Side-chain replacements in a minibinder against an SmtB homolog

The starting design is a 64-residue minibinder that lays two helices against a homolog of the transcriptional repressor SmtB from Succinivibrionaceae. Every structure described here, and every gain, loss or lack of change, is a computed estimate rather than a measurement.

Target sequence: MSESKVCSSEEIIEIKKLMHSNDDLVLASAFFKSFSDPTRLTIVNALYVHGALCVSDLCEILNMSKSAVSHQLSKLRRYNLVKIRNEGRRVFYALSDSHVKQVFAMTMSHIKEEDCD

Starting design: SEEKEELKEELLTKANTIAIDLIFETFDRGEEFGFDPKKVEAVANAIFDAKEEIFDLIEELVAQ

The predicted pose of the binder on its target:
């Protein structure tokens, strides 16, 4: 309806009504920040490919110490991006749900294309 | 025995859960309170080392 020029006052009011709340946007920002670090993205990538990995696997993939990997995993756990399964002496990590997997997959799809149609 | 193997797995799982929770809490609280990152890492490493010793002791306990 609007021909896409400067918004009227009524259009501005309607836009504000339709926007997500600031509280929700703060939570979404924290979610995206979990993906902003290349080391954490490498962890997410490994978990996406294999499904579940133990700390020793991640240490070898990242060429990092147990404490350094665990520090990154604690951030991913705080953001609820990974779930943990303890089996005896082994700790396994996986992506927490399908939304995390979908965001990562769509991000990689976007990166590999110059245009999104 | 099957019962001893189940006990071993249960004790190891509980000990591992406690140790990992403590390691993660150490990082989370260290960041929250602004502790020296090197000292936080030293505590995490000490917990990693201690849990391996505890695992070995649990396995020895159940094996007798």
């Amino acid at each position: 309806m609007s021909e896409s020029k400067v918004c009227s006052s009524e259009e501005i009011i309607e836009i504000k009504k339709l926007m997500h709340s600031n509280d929700d946007l703060v939570l979404a920002s924290a979610f995206f920040k979990s993906f902003s670090d290349p080391t954490r993205l490498t962890i997410v990538n490994a978990l996406y490919v294999h499904g579940a990995l133990c700390v020793s696997d991640l240490c070898e993939i990242l060429n990092m110490s147990k404490s350094a990997v665990s520090h990154q995993l604690s951030k991913l756990r705080r953001y609820n991006l990974v779930k943990i399964r303890n089996e005896g002496r082994r700790v396994f990590y996986a992506l927490s749900d399908s939304h995390v997997k979908q965001v990562f997959a769509m991000t990689m799809s976007h990166i590999k294309e110059e245009d999104c149609d | 025995s099957e019962e001893k193997e189940e006990l071993k797995e249960e004790l190891l799982t509980k000990a591992n859960t406690i140790a990992i929770d403590l390691i993660f809490e150490t990082f989370d609280r260290g960041e929250e309170f602004g502790f020296d990152p090197k000292k936080v890492e030293a505590v995490a490493n000490a917990i990693f080392d201690a849990k391996e010793e505890i695992f070995d002791l649990i396995e020895e306990l159940v094996a007798q």

On the binder's first helix, Leu12, Thr13, Asn16, Thr17 and Ile20 meet the target's strands and loop from Asn86 to Val91. Further along, Phe24 and Phe27 rest on a target helix, whose Arg77 and Arg78 form salt bridges with acidic binder residues. The binder's second helix sets Phe48 against target Lys66, Ser67 and Ser70, and surrounds target Arg89 with Glu52, Phe55, Asp56 and Glu59. Each design below is made from, and compared with, the best one so far, called the current lead.

1. A44V replaces an alanine on the second helix that has no lasting contact with the target. The change is computed to be favorable, and this design becomes the current lead. Val44 just grazes target Ser67, so the larger side chain may fill a little space at the edge of the interface.

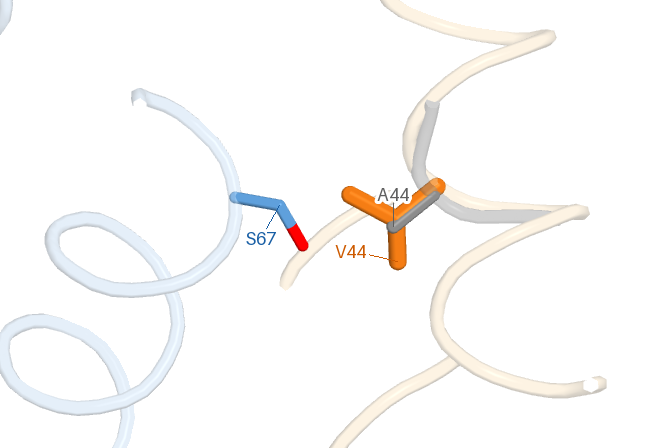
A44V beside target Ser67, with the old side chain in gray, the new one in orange and the target residue in blue. In every panel, a dashed line is a polar contact in that particular model; a bond that most other predictions lack is treated as absent in the text.

2. L12D and N45E come together. Binder Leu12 lies against target Gly88 and Arg89, while Asn45 only brushes target Ser67 in the current lead. The pair is computed to be neutral and is not kept. Asp12 stays on the loop and forms a salt bridge with Arg89, and Glu45 still brushes Ser67. Binder Glu52 loses its own bridge to Arg89, so one charge pair may simply substitute for another.

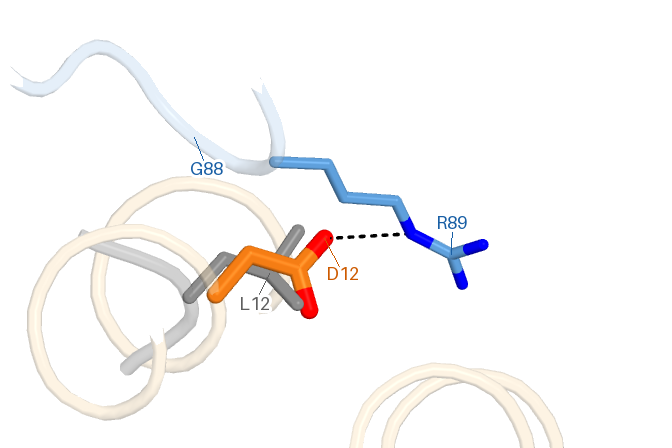
L12D with target Gly88 and Arg89.

3. L12F puts an aromatic ring in place of the same leucine on target Gly88 and Arg89. This is computed to be favorable and is carried forward. Phe12 has the same partners, and a flat ring plausibly covers a glycine backbone and an arginine side chain better. Nearby hydrogen bonds also rearrange, with binder Asn16 replacing Thr17 as the partner of target Asn86, so ring packing may be only part of the reason.

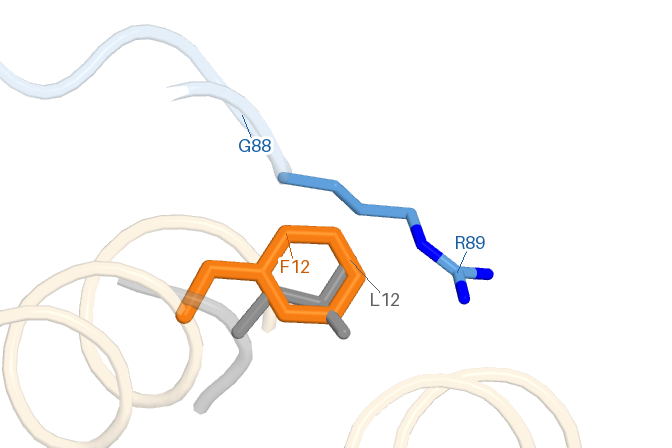
L12F with target Gly88 and Arg89.

4. I20T changes a first-helix isoleucine that rests on the target's strand residues Ile84 and Val91. Computed to be favorable, the design takes over as the current lead. Thr20 makes only light contact with those residues and target Tyr93. Binder Thr17 regains its hydrogen bond to target Asn86, and Asn16 shifts to packing against it. A smaller, more polar side chain may let the helix settle more comfortably on the strands.

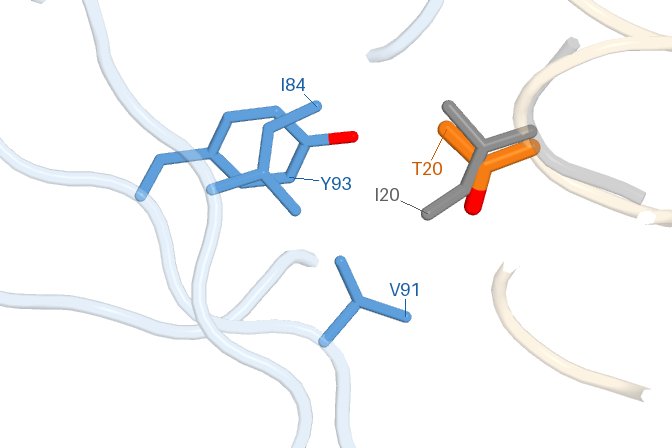
I20T with target Ile84, Val91 and Tyr93.

5. F24R replaces the ring seated among target Leu73, Ser74, Arg77 and Tyr93. The result is computed to be strongly unfavorable, so Phe24 stays. Arg24 retains packing only with Ser74 and brings its positive charge close to Arg77. Lost nonpolar contact and charge repulsion probably both contribute.

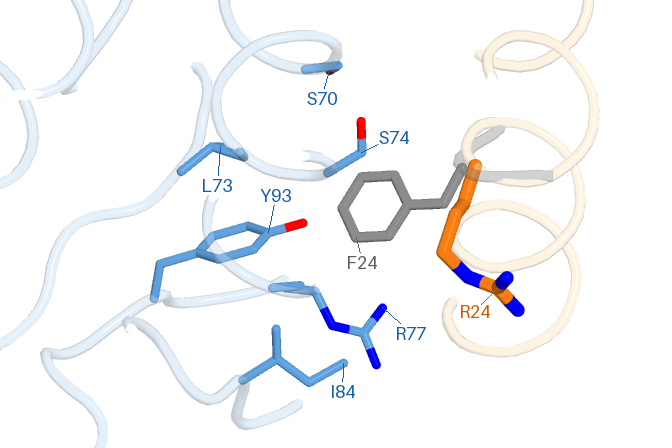
F24R among target residues including Leu73, Ser74, Arg77 and Tyr93.

6. F27M alters the phenylalanine that leans on target Ser70 and His71. It is computed to be unfavorable and is dropped. Met27 keeps those partners and reaches target Ser67, while binder Glu31 loses its links to target His71 and Arg78. Methionine's flexibility could carry a cost, but the contacts do not clearly explain the result.

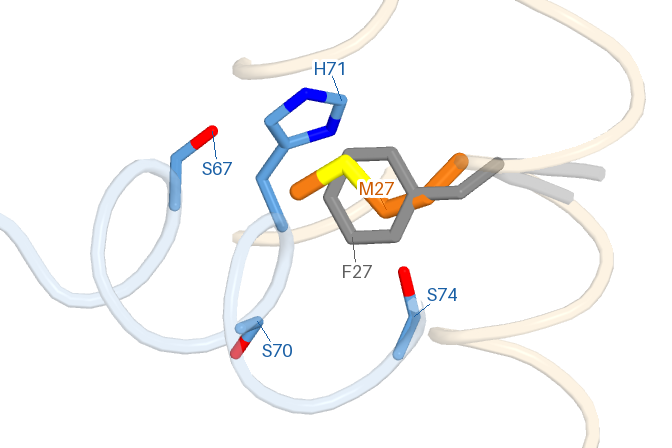
F27M with target Ser67, Ser70, His71 and Ser74.

7. N45D puts a negative charge where the binder's asparagine lightly touches target Ser67. The effect is computed to be neutral, leaving the current lead in place. Asp45 forms a hydrogen bond with Ser67, while the one between binder Glu31 and target His71 disappears. A bond at the rim may add little because water competes for the same groups.

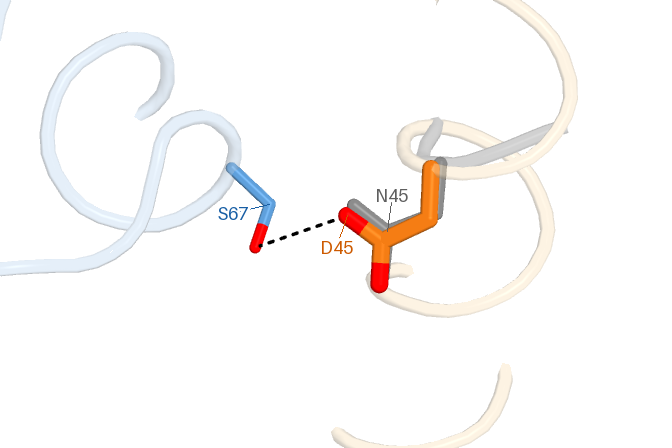
N45D beside target Ser67.

8. F24Y adds a hydroxyl to the ring that contacts target Leu73, Ser74, Arg77 and Tyr93. This replacement is computed to be unfavorable and is set aside. Tyr24 hydrogen-bonds to Tyr93 but no longer packs against it or Leu73. As with arginine, a polar tip seems to draw the side chain away from the nonpolar part of this site.

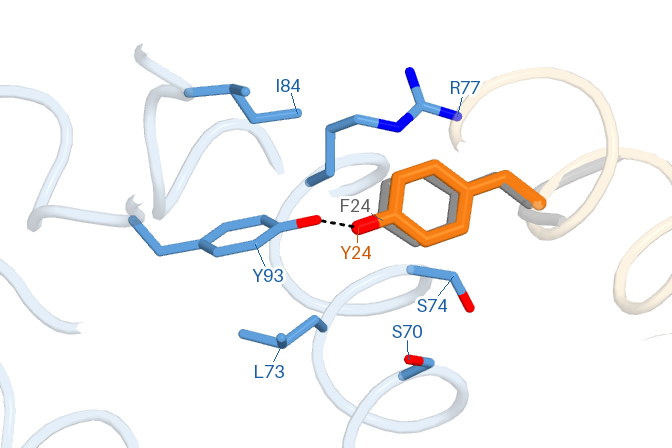
F24Y among target residues including Leu73, Ser74, Arg77 and Tyr93.

9. T20L enlarges the threonine that skims target Ile84, Val91 and Tyr93. The design is computed to be unfavorable, and Thr20 remains. Leu20 packs against Ile84 and Val91 much as isoleucine does, but binder Thr17 loses its hydrogen bond to target Asn86, and binder Phe24 loses contact with Tyr93. Both larger hydrophobic residues trail threonine, which suggests that bulk here disturbs the neighbors.

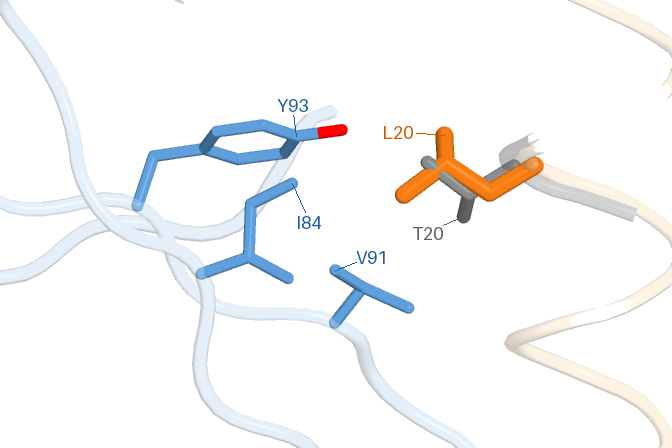
T20L with target Ile84, Val91 and Tyr93.

10. F27S swaps the ring on target Ser70 and His71 for a small polar side chain. It is computed to be neutral and is not adopted. Ser27 hydrogen-bonds to His71. Binder Asp21 gains a salt bridge to target Arg77 as binder Glu31 loses one to target Arg78, and binder Phe24 takes over from Phe48 against Ser70. These exchanges may roughly cancel.

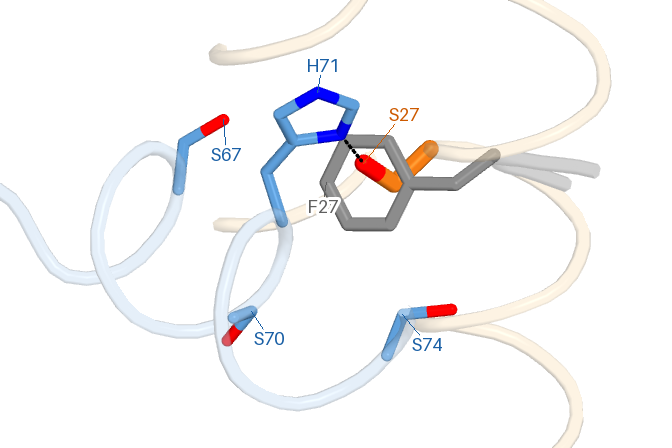
F27S with target Ser67, Ser70, His71 and Ser74.

11. F27L puts a branched aliphatic side chain in place of that same ring on target Ser70 and His71. This too is computed to be neutral, so Phe27 stays. Leu27 keeps the same partners, suggesting that a ring is not essential. Binder Glu31 loses the same links as with methionine, so that loss alone cannot explain the methionine result. New contacts may compensate here, including binder Asp21 with target Arg77 and binder Asp28 with target Ser74.

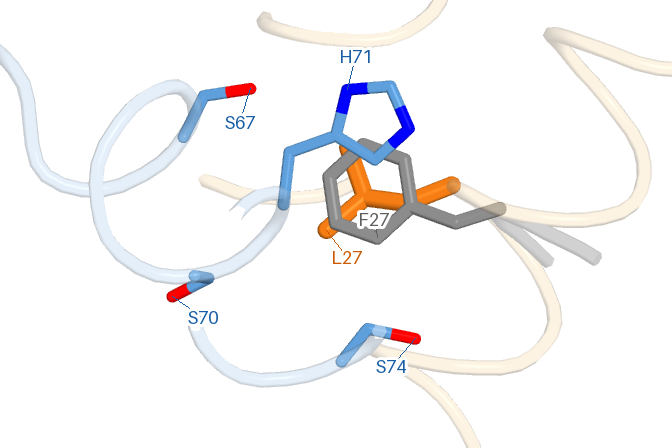
F27L with target Ser67, Ser70, His71 and Ser74.

12. E10K reverses the charge of a first-helix residue that makes no persistent contact with the target. The reversal is computed to be neutral and is not retained. Lys10 does not engage the target either, which probably explains the indifference, although binder Glu31 loses its hydrogen bond to target His71.

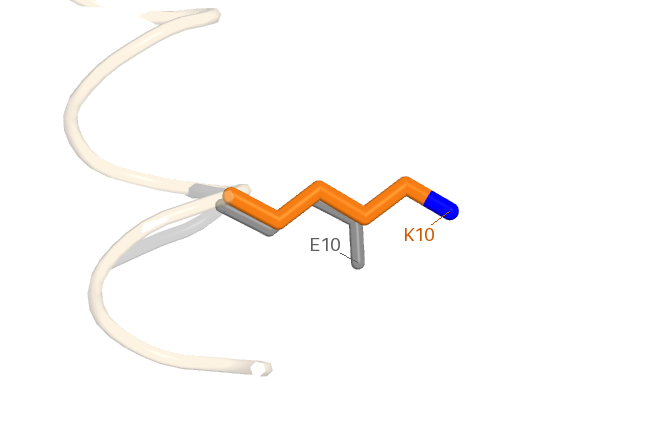
E10K, with no target residue close enough to be drawn.

13. F48E replaces the second-helix ring lying against target Lys66 and Ser70. The change is computed to be unfavorable, and the current lead stands. Glu48 still lies along Lys66 and forms a salt bridge with it, but contact with Ser70 is gone and binder Val44 comes away from target Ser67. The charge pair apparently does not repay the lost packing.

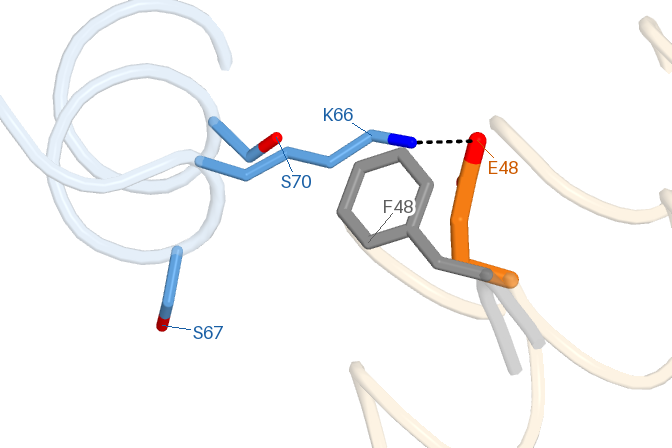
F48E with target Lys66, Ser67 and Ser70.

14. F48Q exchanges the same ring on target Lys66 and Ser70 for an uncharged amide. It is also computed to be unfavorable and is discarded. Gln48 only grazes Ser70, and binder Val44 again leaves target Ser67. Since a neutral polar residue also falls short, the missing ring is a likelier cause than charge alone.

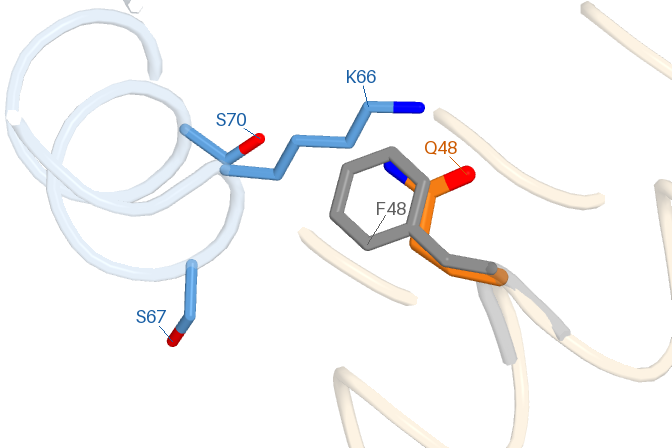
F48Q with target Lys66, Ser67 and Ser70.

15. T13S and F55L are made together. Binder Thr13 has only slight contact with target Asn86, and binder Phe55 rests against target Arg89. The combination is computed to be favorable and becomes the current lead. Ser13 hydrogen-bonds with Asn86, including through backbone, while Leu55 maintains the packing on Arg89. The new hydrogen bonding is a plausible reason, but neither replacement is tested alone, so the credit cannot be assigned.

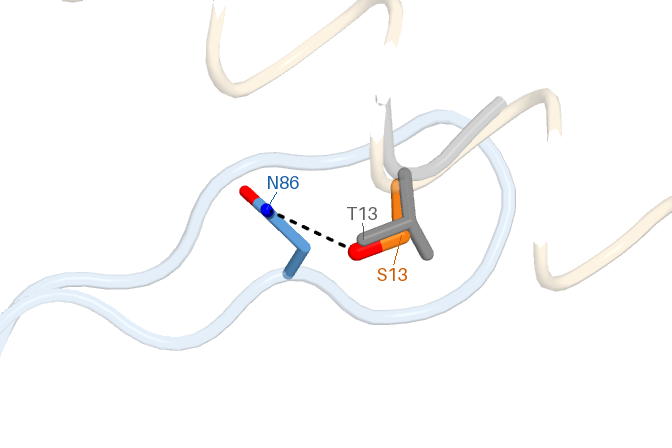
T13S beside target Asn86.

16. F27H and F48D change two binder rings, Phe27 on target Ser70 and His71, and Phe48 on target Lys66 and Ser70. Together they are computed to be unfavorable, and neither is kept. His27 preserves the packing and adds hydrogen bonds to Ser70 and the backbone of target Ser67 and His71. Asp48 forms a salt bridge with Lys66 but loses the ring's packing. The other polar replacements at position 48 make Asp48 the likelier cause, though this design does not separate the two.

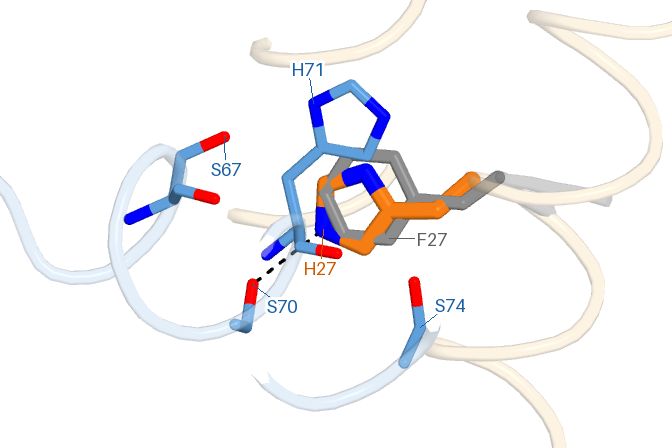
F27H with target Ser67, Ser70, His71 and Ser74.

17. F48E is now made in the current lead carrying Ser13 and Leu55, where Phe48 still contacts target Lys66 and Ser70. Once more it is computed to be unfavorable and is not kept. Glu48 touches Lys66, this time without a salt bridge. Binder Glu41 gains a hydrogen bond to target Ser67, while binder Val44 loses contact with that serine. Lost packing again seems the best explanation.

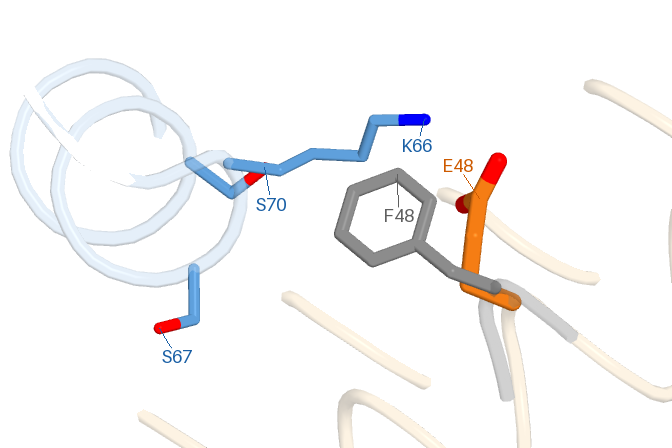
F48E with target Lys66, Ser67 and Ser70.

The best overall is design 15, which carries L12F, T13S, I20T, A44V and F55L. It is computed to be far more favorable than the starting design, and its interface is predicted with confidence.

Final design: SEEKEELKEELFSKANTIATDLIFETFDRGEEFGFDPKKVEAVVNAIFDAKEEILDLIEELVAQ

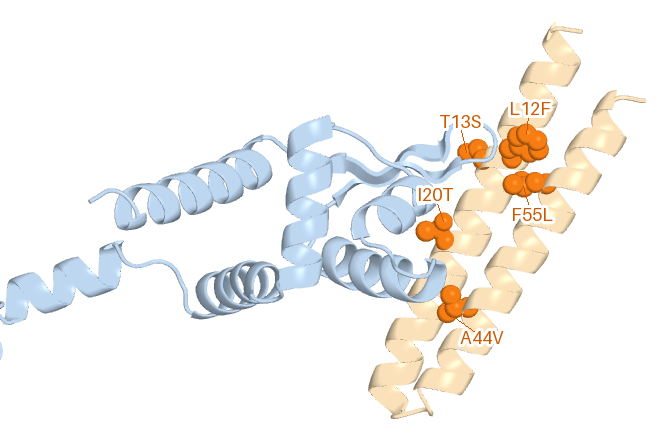
The whole final complex, with the target in pale blue, the binder in pale orange and the side chains that differ from the start as orange spheres.

Against this target, the predictions favor phenylalanine at binder positions 24 and 48, the first among target Leu73, Ser74, Arg77 and Tyr93, and the second on target Lys66 and Ser70. At the target's Gly88 and Arg89 loop, they favor an aromatic residue at binder position 12. The best design also surrounds Arg89 with binder Leu55 and the acidic Glu52, Asp56 and Glu59, and pairs binder Asp28 and Glu31 with target Arg78.

Along the target's strands, the preferred pattern is small and polar, with threonine at binder position 20 and binder Ser13 and Thr17 hydrogen-bonding to target Asn86. Valine is preferred to alanine at binder position 44. Position 27 tolerates leucine or serine, though methionine fares worse, and the charge changes at positions 10 and 45 make little difference. The predictions argue against bulky aliphatic residues at position 20 and against polar or charged ones at 24 and 48, even when they offer a new hydrogen bond or salt bridge. The replacement they disfavor most is arginine at binder position 24, next to the target's Arg77.